Interviewer: What surface does this nanobody cover on its target, acyl carrier protein from Enterobacterales?

The target is: MKTPQLADIIALLAETGDQDDSLQAELTVEDADKSLEELGFDSLALFNFAIMVEKEFGVHLSFDDLMNYRTISSLSDAIQHLFINRSEG

The starting binder is: QVQLQESGGGLVQAGGSLRLSCAASGRTRGIVLMGWFRQAPGKEREFVATINRVDGGLYYTDSVKGRFTISRDNAKNTVYLQMNSLKPDDTAVYYCAAARLTLGGYSNPESYDYWGQGTQVTVSS

Computed backbone of the complex, before any changes:
């Protein structure tokens, strides 16, 4: 399985917000440096995102990770780093 | 939760042009790739072109480069394939496909989660 790319992480994040009509129509790489709060993601959305990240990439994001990485780009870098260092089992 | 509807197929003489459309509906925010595959009778489904809507990347199989152009209308969730200088070898059913993730590669049909019903393109001599 290839390392998740920024585009994959943006799409997965957008998928978690798909039920919220107040969110922006589409997220692209132009949103990568905006804060997750500016983009409208609350704690529940980010919790669901972390579940999907583990399901799709086998990477565990802690609540501390979600508190520390507040832009899409920083969150993506963290996920990619964790993916490269993940246990293979 | 994503439905894809193709249109624009038909019969055309060699050297002619057609424009295919694919409209996506449903829960489309998570889609990264939208593109086209084709299948001629007795052959495997093959990659034609795809666009990454998140970063704008465009990808084509070698045999269509310079003749086919993929594009997207972001406001309508619609992807187009402009097919110019058509050859009899382009005859196939053309399928729209969409992928949630890029991990399997852009040219691998198994990477694509959603598929249209297909539209016939026939190029006569």
């Amino acid at each position: 399985m290839k390392t998740p790319q920024l585009a994959d992480i943006i799409a997965l994040l957008a998928e978690t917000g798909d039920q919220d009509d107040s969110l922006q129509a589409e997220l692209t790489v132009e949103d990568a440096d905006k804060s997750l709060e500016e983009l409208g993601f609350d704690s529940l959305a980010l919790f669901n995102f972390a579940i999907m990240v583990e399901k799709e990439f086998g990477v565990h994001l802690s609540f501390d990770d979600l508190m520390n990485y507040r832009t899409i780009s920083s969150l993506s870098d963290a996920i990619q780093h964790l993916f490269i260092n993940r246990s293979e089992g | 939760q994503v439905q894809l509807q193709e249109s624009g197929g038909g019969l055309v003489q060699a050297g002619g042009s057609l424009r295919l459309s694919c409209a996506a509906s449903g829960r489309t925010r998570g889609i990264v790739l939208m593109g086209w595959f084709r299948q001629a009778p007795g052959k495997e489904r093959e990659f034609v072109a795809t666009i990454n809507r998140v970063d704008g990347g465009l990808y084509y199989t070698d045999s269509v480069k310079g003749r086919f152009t993929i594009s997207r209308d972001n406001a309508k969730n619609t992807v187009y394939l402009q097919m110019n200088s058509l050859k009899p070898d382009d005859t196939a059913v053309y399928y729209c496909a969409a992928a949630r993730l890029t991990l399997g590669g852009y040219s691998n049909p198994e990477s694509y989660d959603y598929w249209g019903q297909g539209t016939q393109v026939t190029v006569s001599s």

Designer: It covers an acidic surface of helices and loops, interspersed with nonpolar side chains. All structures and outcomes here are computed, not measured. Numbering runs sequentially along each chain, with no antibody scheme.

Interviewer: How does a mutant with the binder edits G30Y, R100Y and G105W fare?

Designer: It is expected to be a far weaker binder than the start. In CDR3, R100 forms salt bridges with target E15 and E56, which tyrosine cannot make. Both glycines only graze the target. The mutant has no reliable placement, so lost charge and added bulk are only possible causes.

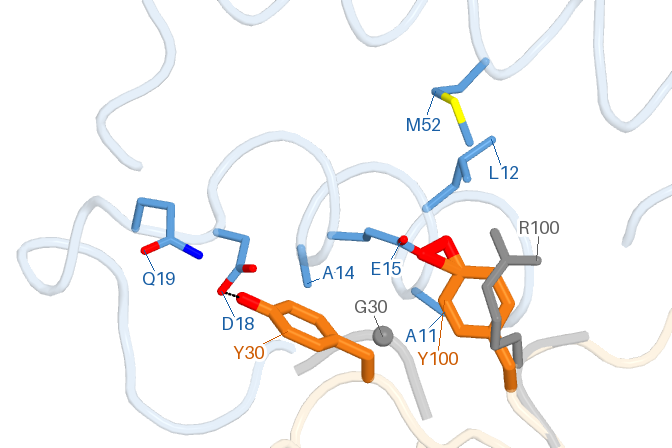
R100Y and G30Y near target A11, E15 and D18, with old side chains gray, new ones orange and target residues blue. The close-ups each come from a single predicted structure, whose polar contacts are dashed; the text goes by what most predictions agree on, which may be fewer bonds.

Interviewer: What about R29F with D55G?

Designer: Predicted affinity is much lower. In CDR1, R29 lies against target A14, pairs with D18 and hydrogen-bonds to G17's backbone, while binder D55 hardly reaches the target. Phenylalanine cannot supply those polar bonds, but no dependable complex emerges to confirm that explanation.

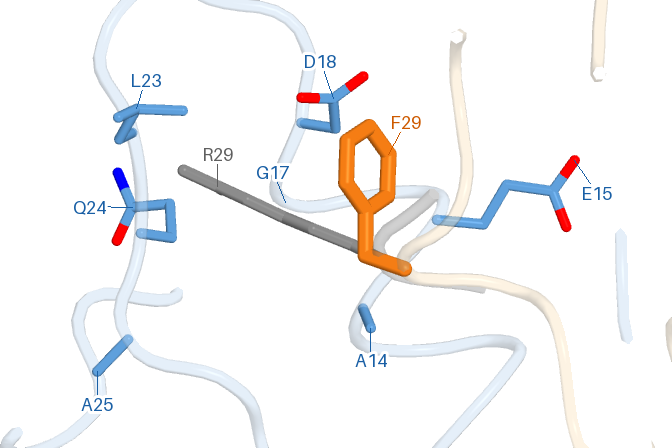
R29F beside target A14, G17 and D18.

Interviewer: And R29F alongside R53Q and L103Y?

Designer: The predicted effect is strongly negative. All three loops change: besides R29's bonds, the edits affect R53, against target E26 and L27, and L103, against target M1, P4 and F57. The mutant's position is uncertain, and no single edit can be blamed.

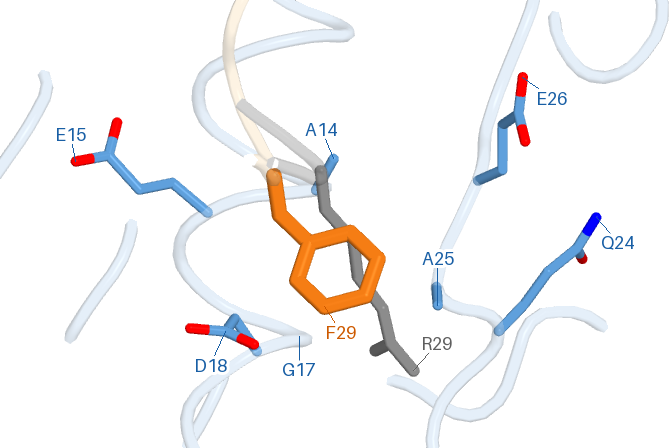
R29F with target A14, D18 and E26.

Interviewer: What do L101S, T102L and N108D do?

Designer: They are expected to reduce affinity sharply. Serine gives up L101's packing against target D8, E56 and F57. L102 touches target A7 but loses threonine's hydrogen bonds to D8, while position 108 makes no lasting contact. Binder R29 also loses contacts, and gains elsewhere apparently cannot compensate.

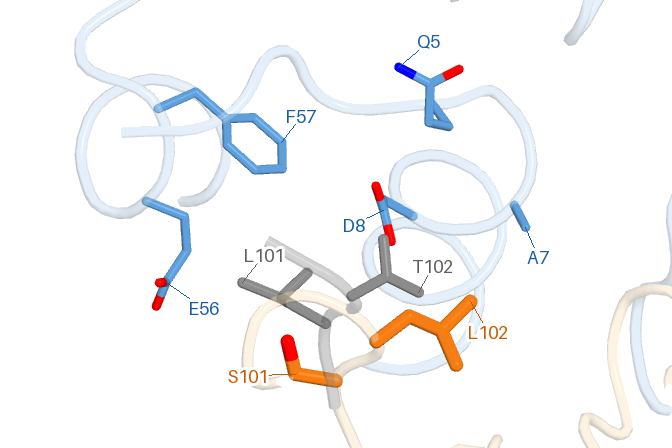
T102L and L101S near target A7, D8 and F57.

Interviewer: How about T28H with R100N?

Designer: The modelled interaction gets much weaker. Short, neutral asparagine loses the salt bridges to target E15 and E56, suggesting that this pair favors a long, positive side chain. Binder position 28 stays marginal, though its neighbor R29 lets go of target A14 and G17.

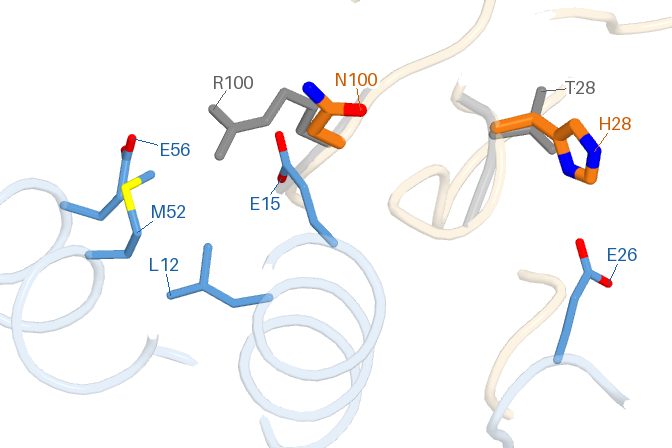
R100N and T28H with target E15, E26 and E56.

Interviewer: What happens with R27Y, R29Y and R53Y?

Designer: Predicted affinity is far lower, and no credible bound arrangement appears. Three positive charges disappear, including both that pair with target D18. That may be too much against an acidic surface, though it says little about each tyrosine alone.

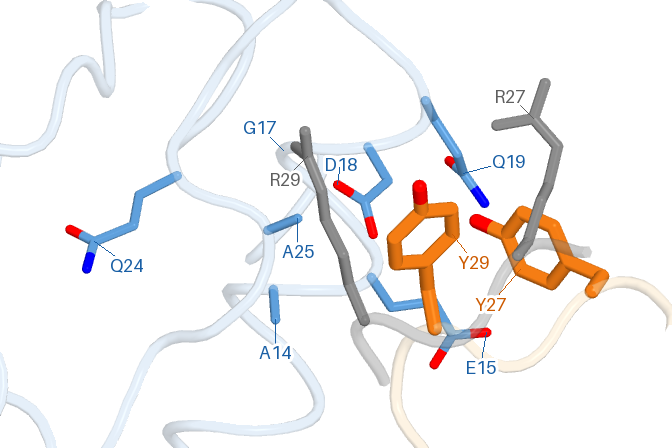
R29Y and R27Y around target A14, D18 and Q19.

Interviewer: And R53K, T102V and D113N?

Designer: This mutant is expected to be a weaker binder. K53 forms a salt bridge with target E26 but lacks arginine's bond to the L27 backbone. V102 keeps the backbone bond to target D8 but has no hydroxyl for the side-chain bond. Binder L103 slips off target M1, and position 113 has no stable contact.

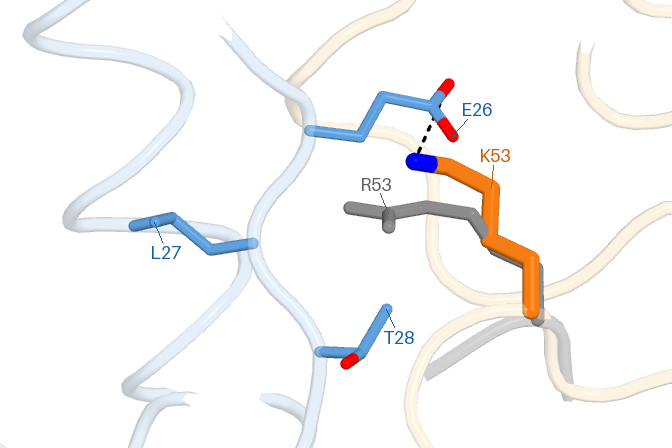
R53K beside target E26, L27 and T28.

Interviewer: Where do R29K, R53W and L103P lead?

Designer: The predicted effect is heavily negative, so the start remains the best design so far. Lysine keeps a charge for target D18 but offers fewer hydrogen bonds, tryptophan puts uncharged bulk by target E26, and proline restricts the CDR3 backbone. Without a convincing complex, these remain guesses at the cause.

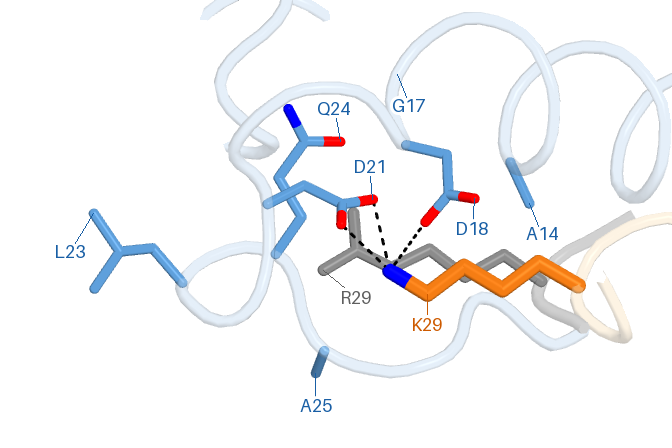
R29K near target A14, G17 and D18.

Interviewer: What comes of V32L with L103R?

Designer: The predicted effect is positive, making this the best design so far. The larger L32 extends valine's contact with target A7 to D8 and A11, plausibly fitting the helix more fully. R103 trades nonpolar packing for a salt bridge with target E56. Either edit could account for the gain.

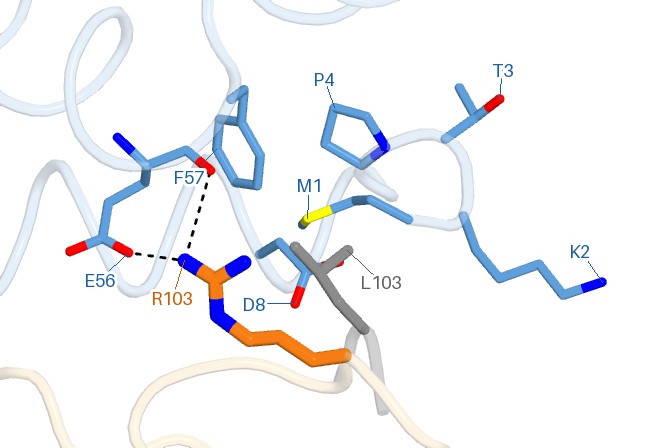
L103R among target M1, P4, E56 and F57.

Interviewer: On that background, what about R29Y, T102S and Y106E?

Designer: They are expected to enhance affinity, and all three carry forward. Y29 gives up several of arginine's hydrogen bonds but spreads across target A14, D18 and L23 through E26, bonding to Q24's backbone. Binder R27 gains salt bridges to target D18 and D21, perhaps making the charge at 29 dispensable. S102 keeps both hydrogen bonds to target D8, while E106 has no regular partner.

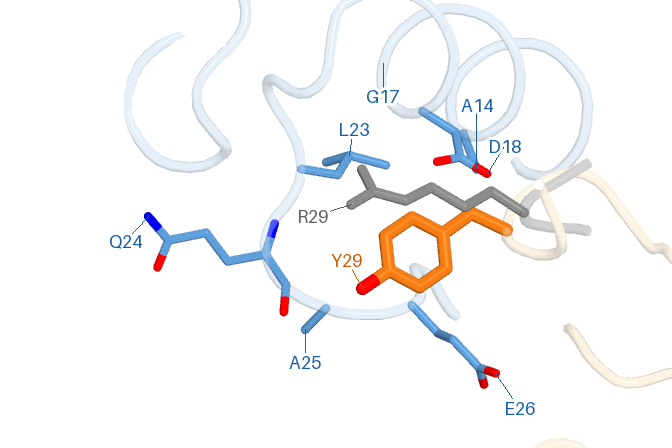
R29Y with target A14, D18 and L23 through E26.

Interviewer: How do D55N, L101Y and R103G fare?

Designer: The modelled interaction gets far weaker, with no trustworthy placement. Glycine cannot keep R103's salt bridge to target E56, and tyrosine may fit poorly where L101 meets target D8, E56 and F57. Binder D55 only skims the surface beforehand.

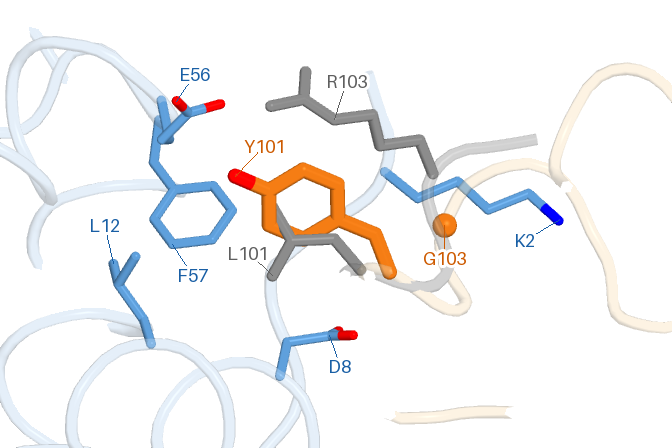
L101Y and R103G beside target D8, E56 and F57.

Interviewer: What about M34V, R103I and P109A?

Designer: Predicted affinity is higher, and this becomes the best design so far. I103 gives up the salt bridge to target E56, nestles against target M1, P4 and F57, and bonds backbone to backbone with K2. That nonpolar patch plausibly suits isoleucine. Binder E106 now pairs with target K2, and binder D55 meets target A7. Positions 34 and 109 make no lasting contact, but could contribute indirectly.

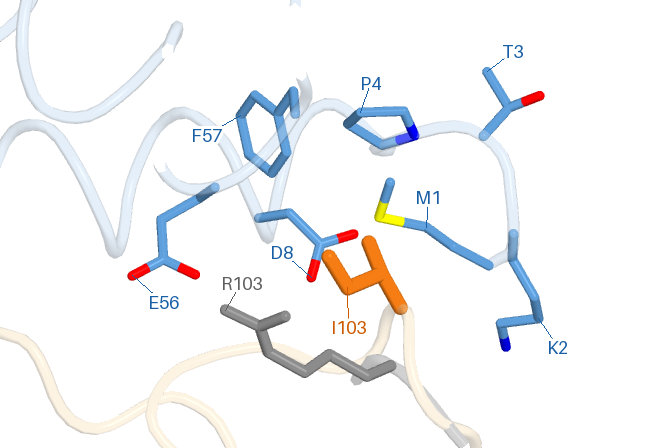
R103I with target M1, K2, P4 and F57.

Interviewer: And R27V with E106P?

Designer: They are expected to reduce affinity greatly. Valine still touches target D18 but loses the bond to its backbone and the salt bridges to D18 and D21. Proline drops the pairing with target K2. Both edits remove complementary charges, so either may drive the decline.

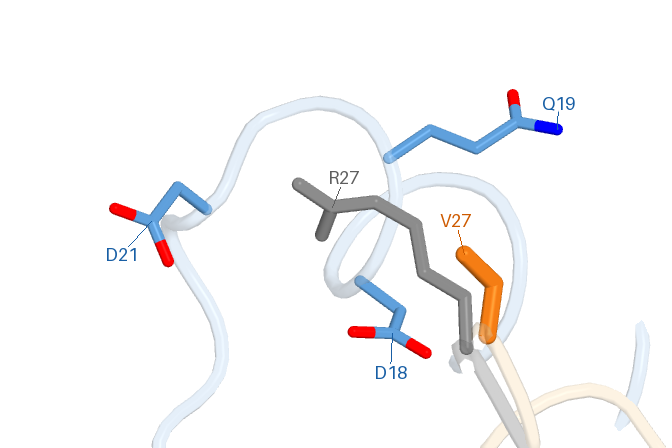
R27V near target D18, Q19 and D21.

Interviewer: What do R27L, V54M and R100L do?

Designer: The mutant is expected to be a much weaker binder. Leucines cannot replace the arginines' salt bridges to target D18, D21, E15 and E56. Methionine may also crowd the spot where V54, in CDR2, rests on target A7, I10 and T28 and bonds to V29's backbone. The complex is too uncertain to confirm either idea.

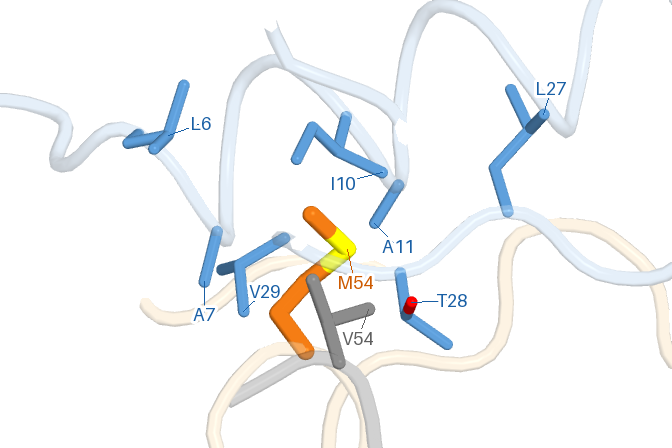
V54M laid onto the earlier design's pose, among target A7, I10, T28 and V29.

Interviewer: How about Y29R, G30S and I103L?

Designer: Predicted affinity is far lower. The restored arginine reaches only target A25, losing tyrosine's broad footprint without recovering its own earlier contacts. S30 presses on target E15, which glycine only brushes, and may shift the loop, since binder R27 also loses contacts with target D18 and D21. L103 keeps isoleucine's contacts, so CDR1 is the likelier cause.

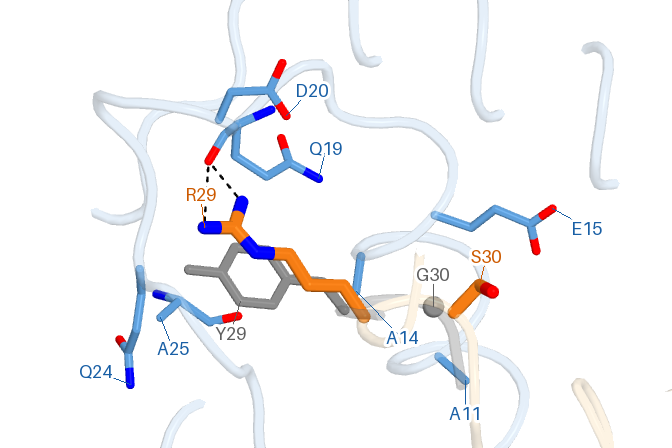
Y29R and G30S around target A14, E15 and A25.

Interviewer: And R27V, G30P and I103P?

Designer: The predicted effect is sharply negative. V27 loses hold of the target, P30 only grazes target E26, and binder Y29 leaves target A14 and L23. P103 loses the nonpolar packing and the backbone bond to target K2. Proline's rigid ring and missing amide hydrogen may disturb both loops.

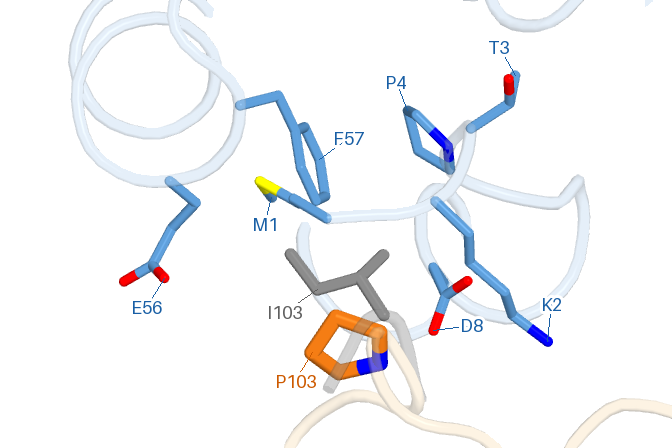
I103P beside target M1, K2, P4 and F57.

Interviewer: Which design is best overall?

Designer: The one carrying R29Y, V32L, M34V, T102S, L103I, Y106E and P109A relative to the start. It is expected to be a far stronger binder, with a confidently predicted interface.

Its sequence is: QVQLQESGGGLVQAGGSLRLSCAASGRTYGILLVGWFRQAPGKEREFVATINRVDGGLYYTDSVKGRFTISRDNAKNTVYLQMNSLKPDDTAVYYCAAARLSIGGESNAESYDYWGQGTQVTVSS

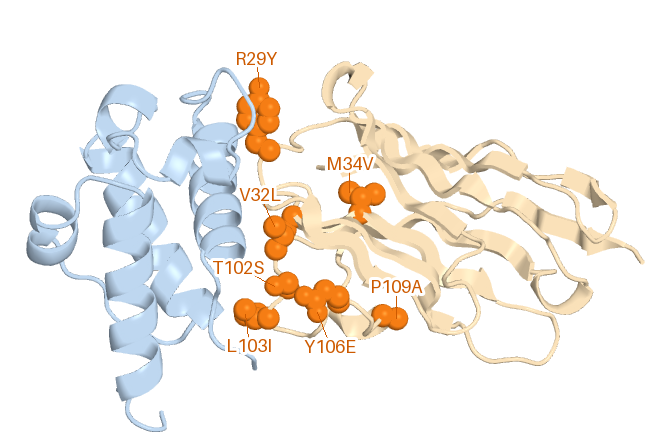
The final complex, with the target pale blue, the binder pale orange and side chains that differ from the start as orange spheres.

Interviewer: What does this target want from a binder?

Designer: The predictions favor arginines facing its acids: binder R27 at target D18 and D21, R53 and framework R72 at target E26, and R100 at target E15 and E56. Binder E106 complements target K2. Between these charges, they favor aliphatic side chains at binder positions 32, 54, 101 and 103, covering the surface around target P4, A7 and F57. A small hydroxyl side chain at 102 suits target D8, and tyrosine at 29 suits the loop around target Q24 when the other arginines remain.

Because the edits come in groups, each preference is an inference. Still, the predictions argue against removing the charge at 27, 53 or 100, replacing G30 or L101, losing the hydroxyl at 102, or putting proline at contacting positions.